The target is a DNA-directed RNA polymerase subunit from asterids.

Target sequence: MLCDFEVRLYVVVPMEDIKKSGELPGSIVIRRLFSQLTFLRATEDCGYFLKVTKVKSVGSGKLLDSSKYIMFPVTFHSRTFLPKTGEVLVGIVIEVCRHGVFLKCGPMNSIYLSVRKMPNYNYVSGENPFFICNDQSRIENEVAVRFVVYAMRWSRTLVRKFDVLASIDGDSLGPVSLNGFDGLEL

Starting minibinder sequence: MGFQEMVKEIKKKHKKLRKRTVKALKRKKGARKEFEKFEDHVFETNILFEDIKKKLTPEEQQEFLKLHFEMFAALNELKYLLKKLEAEQAAENN

Predicted structure:
Amino acid sequence: MLCDFEVRLYVVVPMEDIKKSGELPGSIVIRRLFSQLTFLRATEDCGYFLKVTKVKSVGSGKLLDSSKYIMFPVTFHSRTFLPKTGEVLVGIVIEVCRHGVFLKCGPMNSIYLSVRKMPNYNYVSGENPFFICNDQSRIENEVAVRFVVYAMRWSRTLVRKFDVLASIDGDSLGPVSLNGFDGLEL
Amino acid sequence: MGFQEMVKEIKKKHKKLRKRTVKALKRKKGARKEFEKFEDHVFETNILFEDIKKKLTPEEQQEFLKLHFEMFAALNELKYLLKKLEAEQAAENN
Repeated sequence: MLCDFEVRLYVVVPMEDIKKSGELPGSIVIRRLFSQLTFLRATEDCGYFLKVTKVKSVGSGKLLDSSKYIMFPVTFHSRTFLPKTGEVLVGIVIEVCRHGVFLKCGPMNSIYLSVRKMPNYNYVSGENPFFICNDQSRIENEVAVRFVVYAMRWSRTLVRKFDVLASIDGDSLGPVSLNGFDGLEL
Repeated sequence: MGFQEMVKEIKKKHKKLRKRTVKALKRKKGARKEFEKFEDHVFETNILFEDIKKKLTPEEQQEFLKLHFEMFAALNELKYLLKKLEAEQAAENN
């Protein structure tokens, strides 16, 4: 699910960048915020950070221990992706094995679709393995798949992300064509 | 076999395979092969859960699902470490 959250964090800017550019510090801070957003770790409460939708405030800068850096408090709104159980999503197959497939959906790449959740699909081994349905539909690498989130959990391990169990057992689920797709779906 | 005994055996094998994979990652030798055995056990556990869940009480289903997510979290952690090791080894050979 796409969400919007108010976020507060510090942006650290090298003093040299301020001296060198001649820009107002606010402009530099905003540019650095945009560039570092994609490196922010997902959180259990906000999900995955996608983009800045509004910069609400840039506070006064503070020098870091007389160092070459200035730290600015920034409050902003971010568009996020926060998955929920029962949500229908479109993901891309990134790995196929005999037990099922792994999917990615935007920034979320820990989505497992078990063979037990793929009714009427049969595994075909080989260098480029795939699943094939009675209607000749195929689930293989790079194929878009509409799935439901039937279970999920926040993982607090080293890699901090949501782990998702997917299913295509239901109406209108399974491989989909992206040819009529204008890029608005995830 | 009873539910509690089954869970105990799954946990025992999971711990063994995880330990072997971690050891191989630290040695920087044979990690992919050990990881694949670990990965197969995680997937086989999921398949078992899907096959038997209608026979389980709601409490047993929750316990099994919790176990599976713990195993899946470990899988993702070890996969990350393995890919990092393989990238380092590829860079060293180039």

All structures and outcomes are computed rather than measured, with each effect judged by comparing predicted interfaces.

## Trial 1: D51W

In the starting design, the first parent, D51 sits on helix 2 and forms a salt bridge with target R116. With tryptophan there, the design is a far poorer predicted binder, and the edit is dropped. The variant cannot be placed reliably on the target, so its contacts are unknown. The lost charge pair, the bulk of the ring, or both may be responsible.

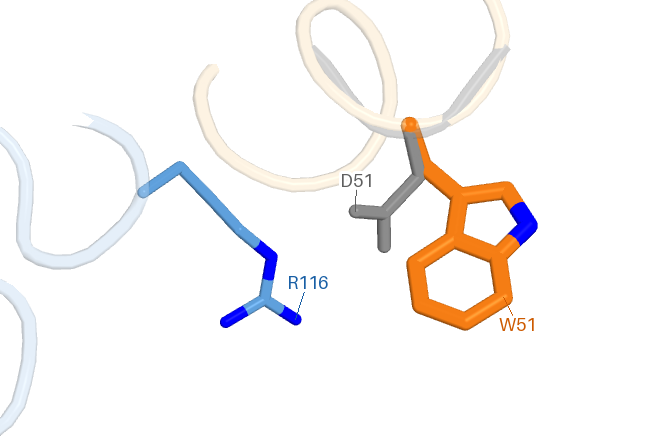
D51W beside target R116, with the variant overlaid on the parent's pose, the old side chain gray, the new one orange and the target residue blue. Throughout, dashed lines are the polar contacts of just the one model drawn; the discussion ignores those that don't recur across predictions.

## Trial 2: E39K

Binder E39, on helix 2, lies close to the similarly charged target E95. Lysine is predicted to bind much better, and this variant becomes the parent. K39 makes a salt bridge with E95, while binder F43 loses touch with target C97. The gain probably comes from turning a repulsion into an attraction.

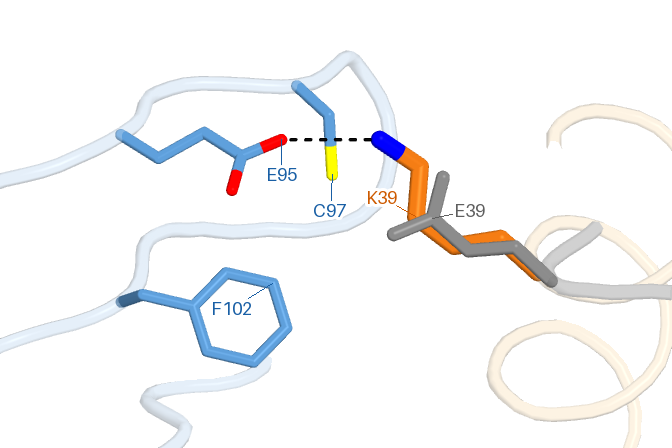
E39K with target E95, C97 and F102.

## Trial 3: N76H

On helix 3, binder N76 hydrogen-bonds to target S110 and D163 and rests against K161. Histidine is predicted to be harmful, so the parent stays. H76 keeps the bond to S110 and reaches target F102, but no longer engages D163 or K161. Binder F43 regains target C97, while binder E77 and Y80 lose their hold on the target loop carrying L158 and V159. The larger ring seems to fit this polar site less well than the amide.

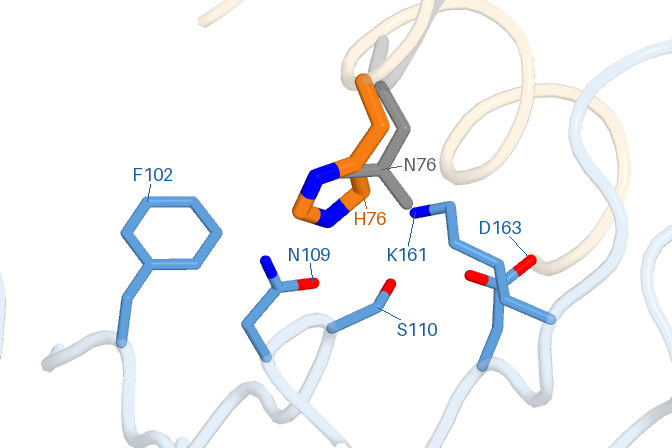
N76H with target F102, S110, K161 and D163.

## Trial 4: F69I

Binder F69, on helix 3, lies across the target strand residues A151, M152, R153, D163 and L165. Isoleucine is predicted to be harmless but brings no gain and is not kept. I69 touches the same residues except D163. Elsewhere, binder F72 picks up target S110, binder N76 loses its bond to that serine, and binder I47 leaves target H99. A smaller hydrophobic side chain apparently covers enough of this surface.

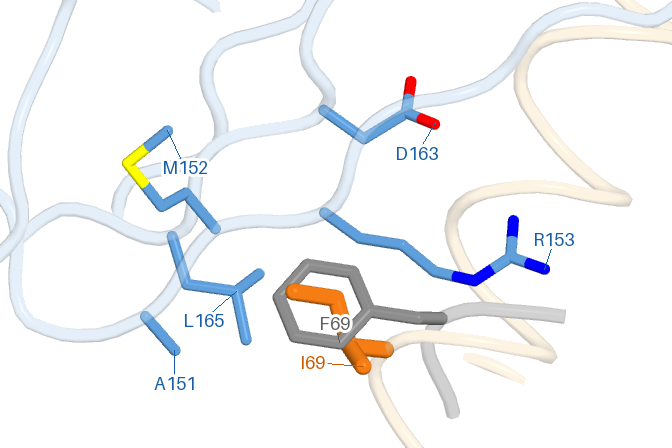
F69I with target A151, M152, R153, D163 and L165.

## Trial 5: E50S

Binder E50, on helix 2, runs alongside target R116 and forms a salt bridge with K117. The serine variant is predicted to bind worse and is set aside. S50 still touches R116, but the salt bridge is gone. Binder K53 no longer sits near K117 and also loses a hydrogen bond to target Y150. The likely cost is the missing negative charge beside a basic target loop.

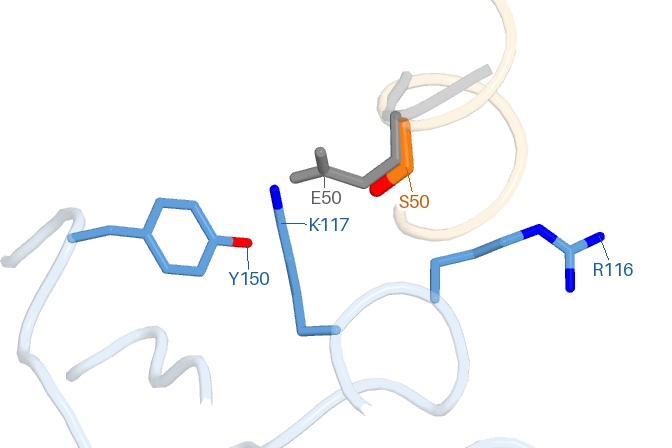
E50S with target R116, K117 and Y150.

## Trial 6: E44D

This edit shortens binder E44, a helix 2 residue paired with target R98, by one carbon. The result is a better predicted binder and becomes the parent, carrying E39K and E44D. D44 keeps the salt bridge and adds a hydrogen bond to target H99. Binder D51 also settles against target R116, though binder K79 loses its salt bridge with target E95. The shorter acid may hold its carboxylate where both R98 and H99 can use it.

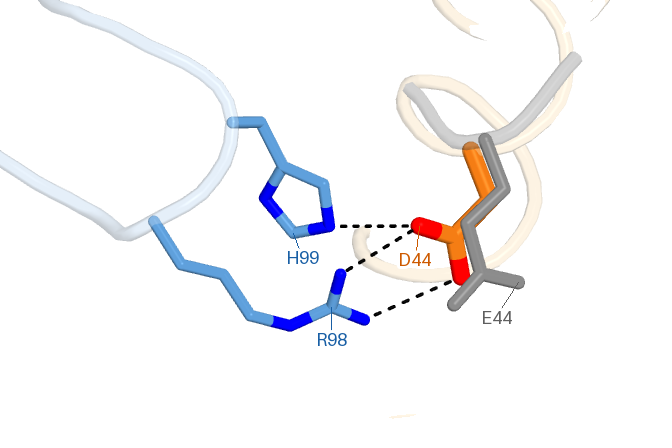
E44D with target R98 and H99.

## Trial 7: I47Q

In the parent, I47 on helix 2 nestles among target H99, V115 and R116. Glutamine is predicted to be very harmful, and isoleucine stays. Q47 still touches H99 and R116 and hydrogen-bonds to the H99 backbone, but loses V115. The salt bridge from binder K79 to target E95 returns. These polar gains apparently cannot replace a branched hydrophobic side chain, perhaps because burying an amide means stripping away its water.

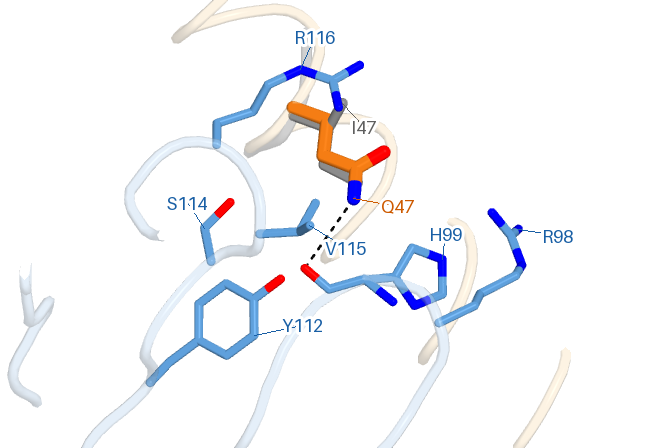
I47Q with target residues including H99, V115 and R116.

## Trial 8: N76S

Serine now replaces binder N76, which bonds to target S110 and D163 and touches K161. This design is predicted to bind worse, so the edit is dropped. S76 keeps only the bond to D163, while binder K79 again pairs with target E95. Serine is probably too short to span the site. Together with the histidine result, this suggests that asparagine's size and its ability to both donate and accept at separate atoms suit the position.

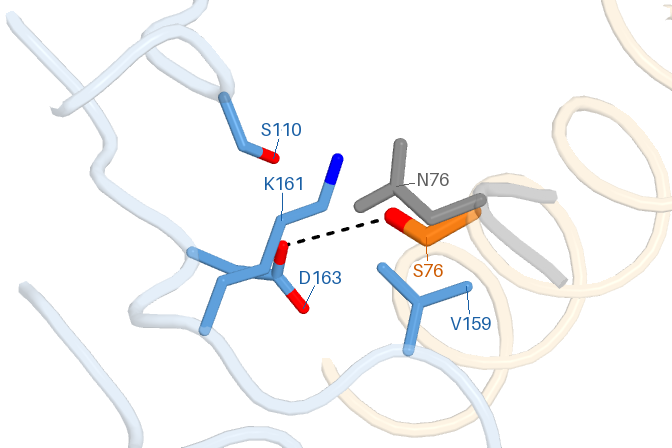
N76S with target S110, V159, K161 and D163.

## Trial 9: A73D

Binder A73, on helix 3, only grazes target S155, T157 and D163. Aspartate makes a much poorer predicted binder and is not kept. D73 gains a salt bridge with target R153 and contact with T157, but puts its charge next to D163. Binder D51, F72 and E77 lose packing against target R116, L165 and L158 respectively, although binder K79 recovers target E95. Repulsion and crowding in a tight space likely outweigh the new charge pairs.

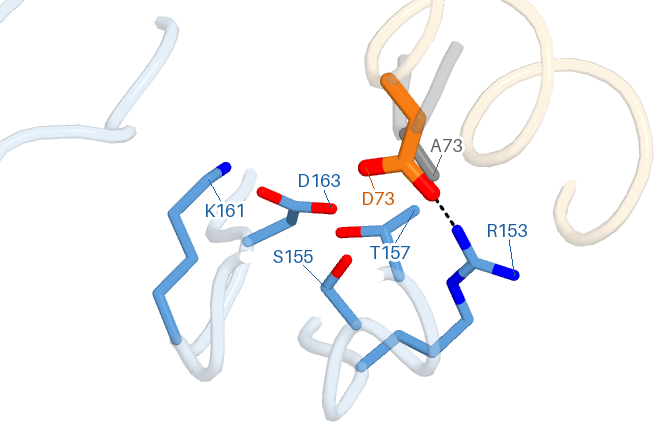
A73D with target R153, S155, T157 and D163.

## Trial 10: E50K

This edit reverses the charge of binder E50, which lies against target R116 and pairs with K117. The variant is predicted to bind far worse, and the parent stands. No dependable bound arrangement emerges, so there are no contacts to inspect. An electrostatic reading fits both edits at this position: removing the acid hurts, and facing the basic loop with a positive charge hurts more.

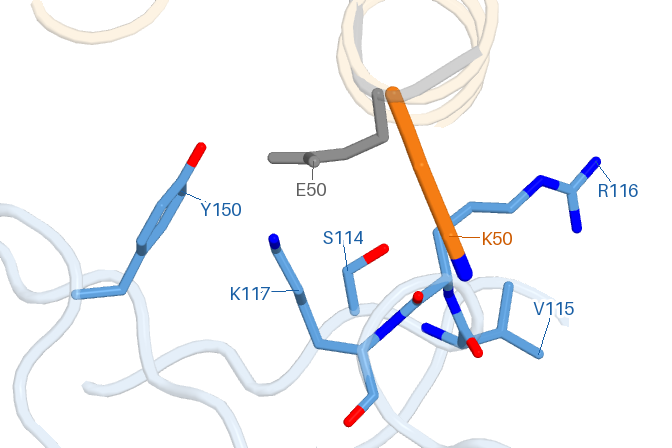
E50K overlaid on the parent's pose, with target residues including R116, K117 and Y150.

## Trial 11: D44Y

Binder D44 holds a salt bridge with target R98 and a hydrogen bond with H99. Tyrosine is predicted to be harmful, so aspartate remains. Y44 finds no lasting partner on the target. Along the same helix, binder D40, I47 and D51 lose packing against target H99, V115 and R116 respectively. The acid seems to help seat this stretch of helix 2 in a way that a large neutral ring does not.

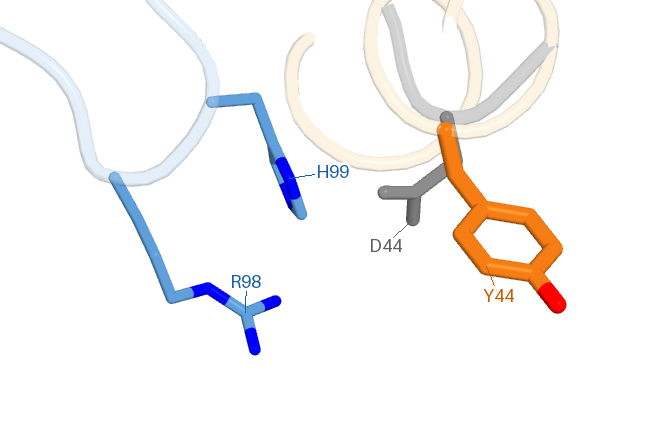
D44Y with target R98 and H99.

## Trial 12: L48D

Binder L48, on helix 2, has no consistent contact with the target. Aspartate leaves predicted binding about the same and is not carried forward. D48 does not engage the target either, and the hydrogen bond from binder K53 to target Y150 disappears without evident cost. The position probably tolerates the change because it lies outside the contact surface.

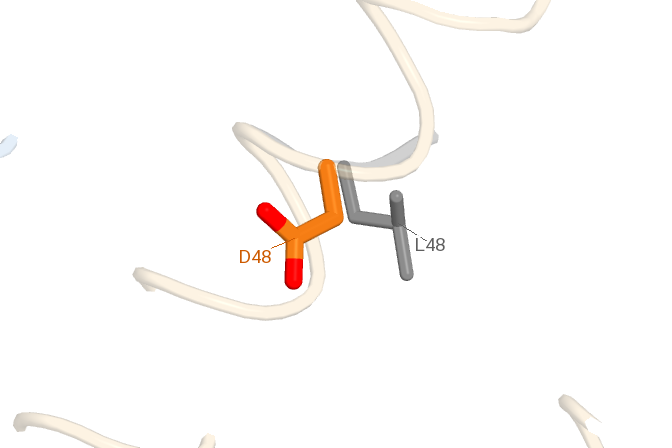
L48D, with no target residue near enough to show.

## Trial 13: L75Y

Binder L75, on helix 3, makes no persistent contact with the target. Tyrosine is predicted to be helpful and joins E39K and E44D in the new parent. Y75 lies against target F102, and binder D40 gains a salt bridge with target R98 and a hydrogen bond to H99. The longer aromatic side chain probably reaches a surface that leucine cannot, and the D40 contacts may also contribute.

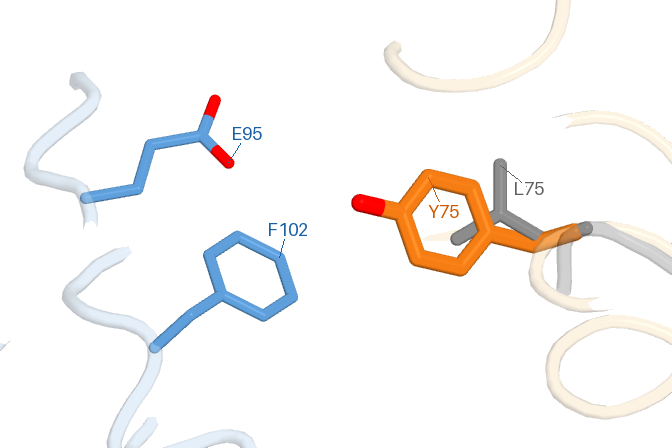
L75Y with target E95 and F102.

## Trial 14: F43D

Binder F43, on helix 2, sits among the rings of target H99, F102 and Y112. With aspartate, the design is predicted to bind much worse, and the edit is discarded. Its placement on the target is too uncertain to assign contacts. A small charged group would presumably leave this aromatic patch unfilled and be costly to bury.

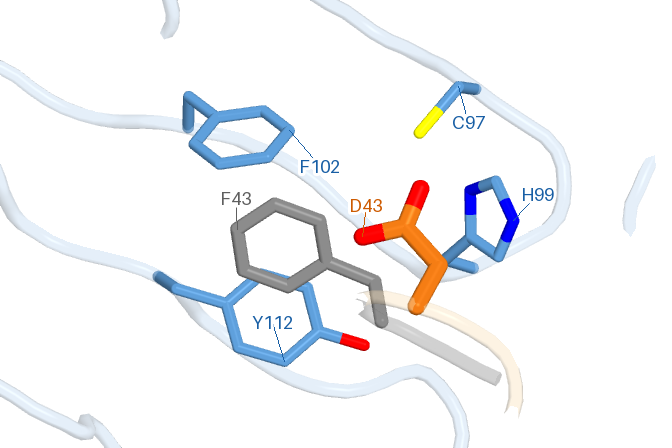
F43D overlaid on the parent's pose, with target C97, H99, F102 and Y112.

## Trial 15: K55S

Binder K55, on helix 2, has no regular partner on the target. Serine is predicted to be harmless, with no real gain, and the parent is retained. S55 likewise forms no stable contact, which probably explains why the lost charge matters so little.

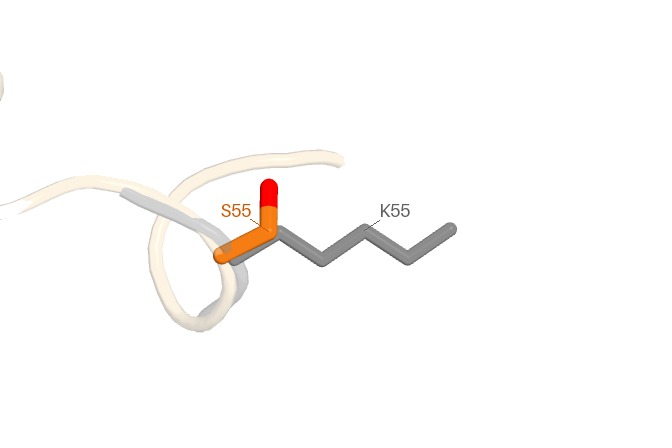
K55S, with no target residue close enough to appear.

## The resulting design

The best design is the trial 13 variant, carrying E39K, E44D and L75Y. It is predicted to bind far better than the start, and its interface is modelled with confidence.

Final sequence: MGFQEMVKEIKKKHKKLRKRTVKALKRKKGARKEFEKFKDHVFDTNILFEDIKKKLTPEEQQEFLKLHFEMFAAYNELKYLLKKLEAEQAAENN

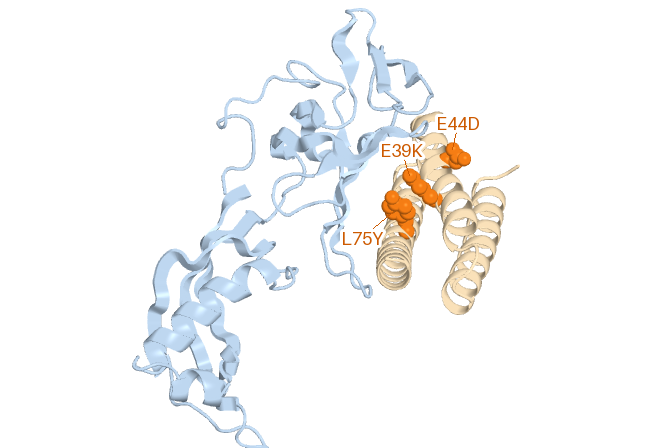
The final complex, with the target pale blue, the binder pale orange and the side chains changed by E39K, E44D and L75Y as orange spheres.

## What the target wants

Along binder helix 2, the predictions favor charges that complement the target. These are lysine at 39 for target E95, an acid at 44 for target R98 and H99, with aspartate preferred, and acids at 50 and 51 for target K117 and R116. Among them, binder F43 and I47 appear to be key hydrophobic anchors, one aromatic and one branched.

On binder helix 3, the predictions favor tyrosine over leucine at 75, reaching target F102, and asparagine at 76, linking target S110 and D163. Binder position 69 accepts either phenylalanine or isoleucine against the target strands, while small, neutral alanine suits 73 far better than aspartate. Binder positions 48 and 55 tolerate the edits tried.

The predictions argue against like charges near target E95, K117 or D163, against trading the helix 2 interface acids for bulky rings, and against polar replacements for the hydrophobic anchors. A new hydrogen bond or salt bridge need not improve predicted binding when it comes with lost packing or a nearby repulsion.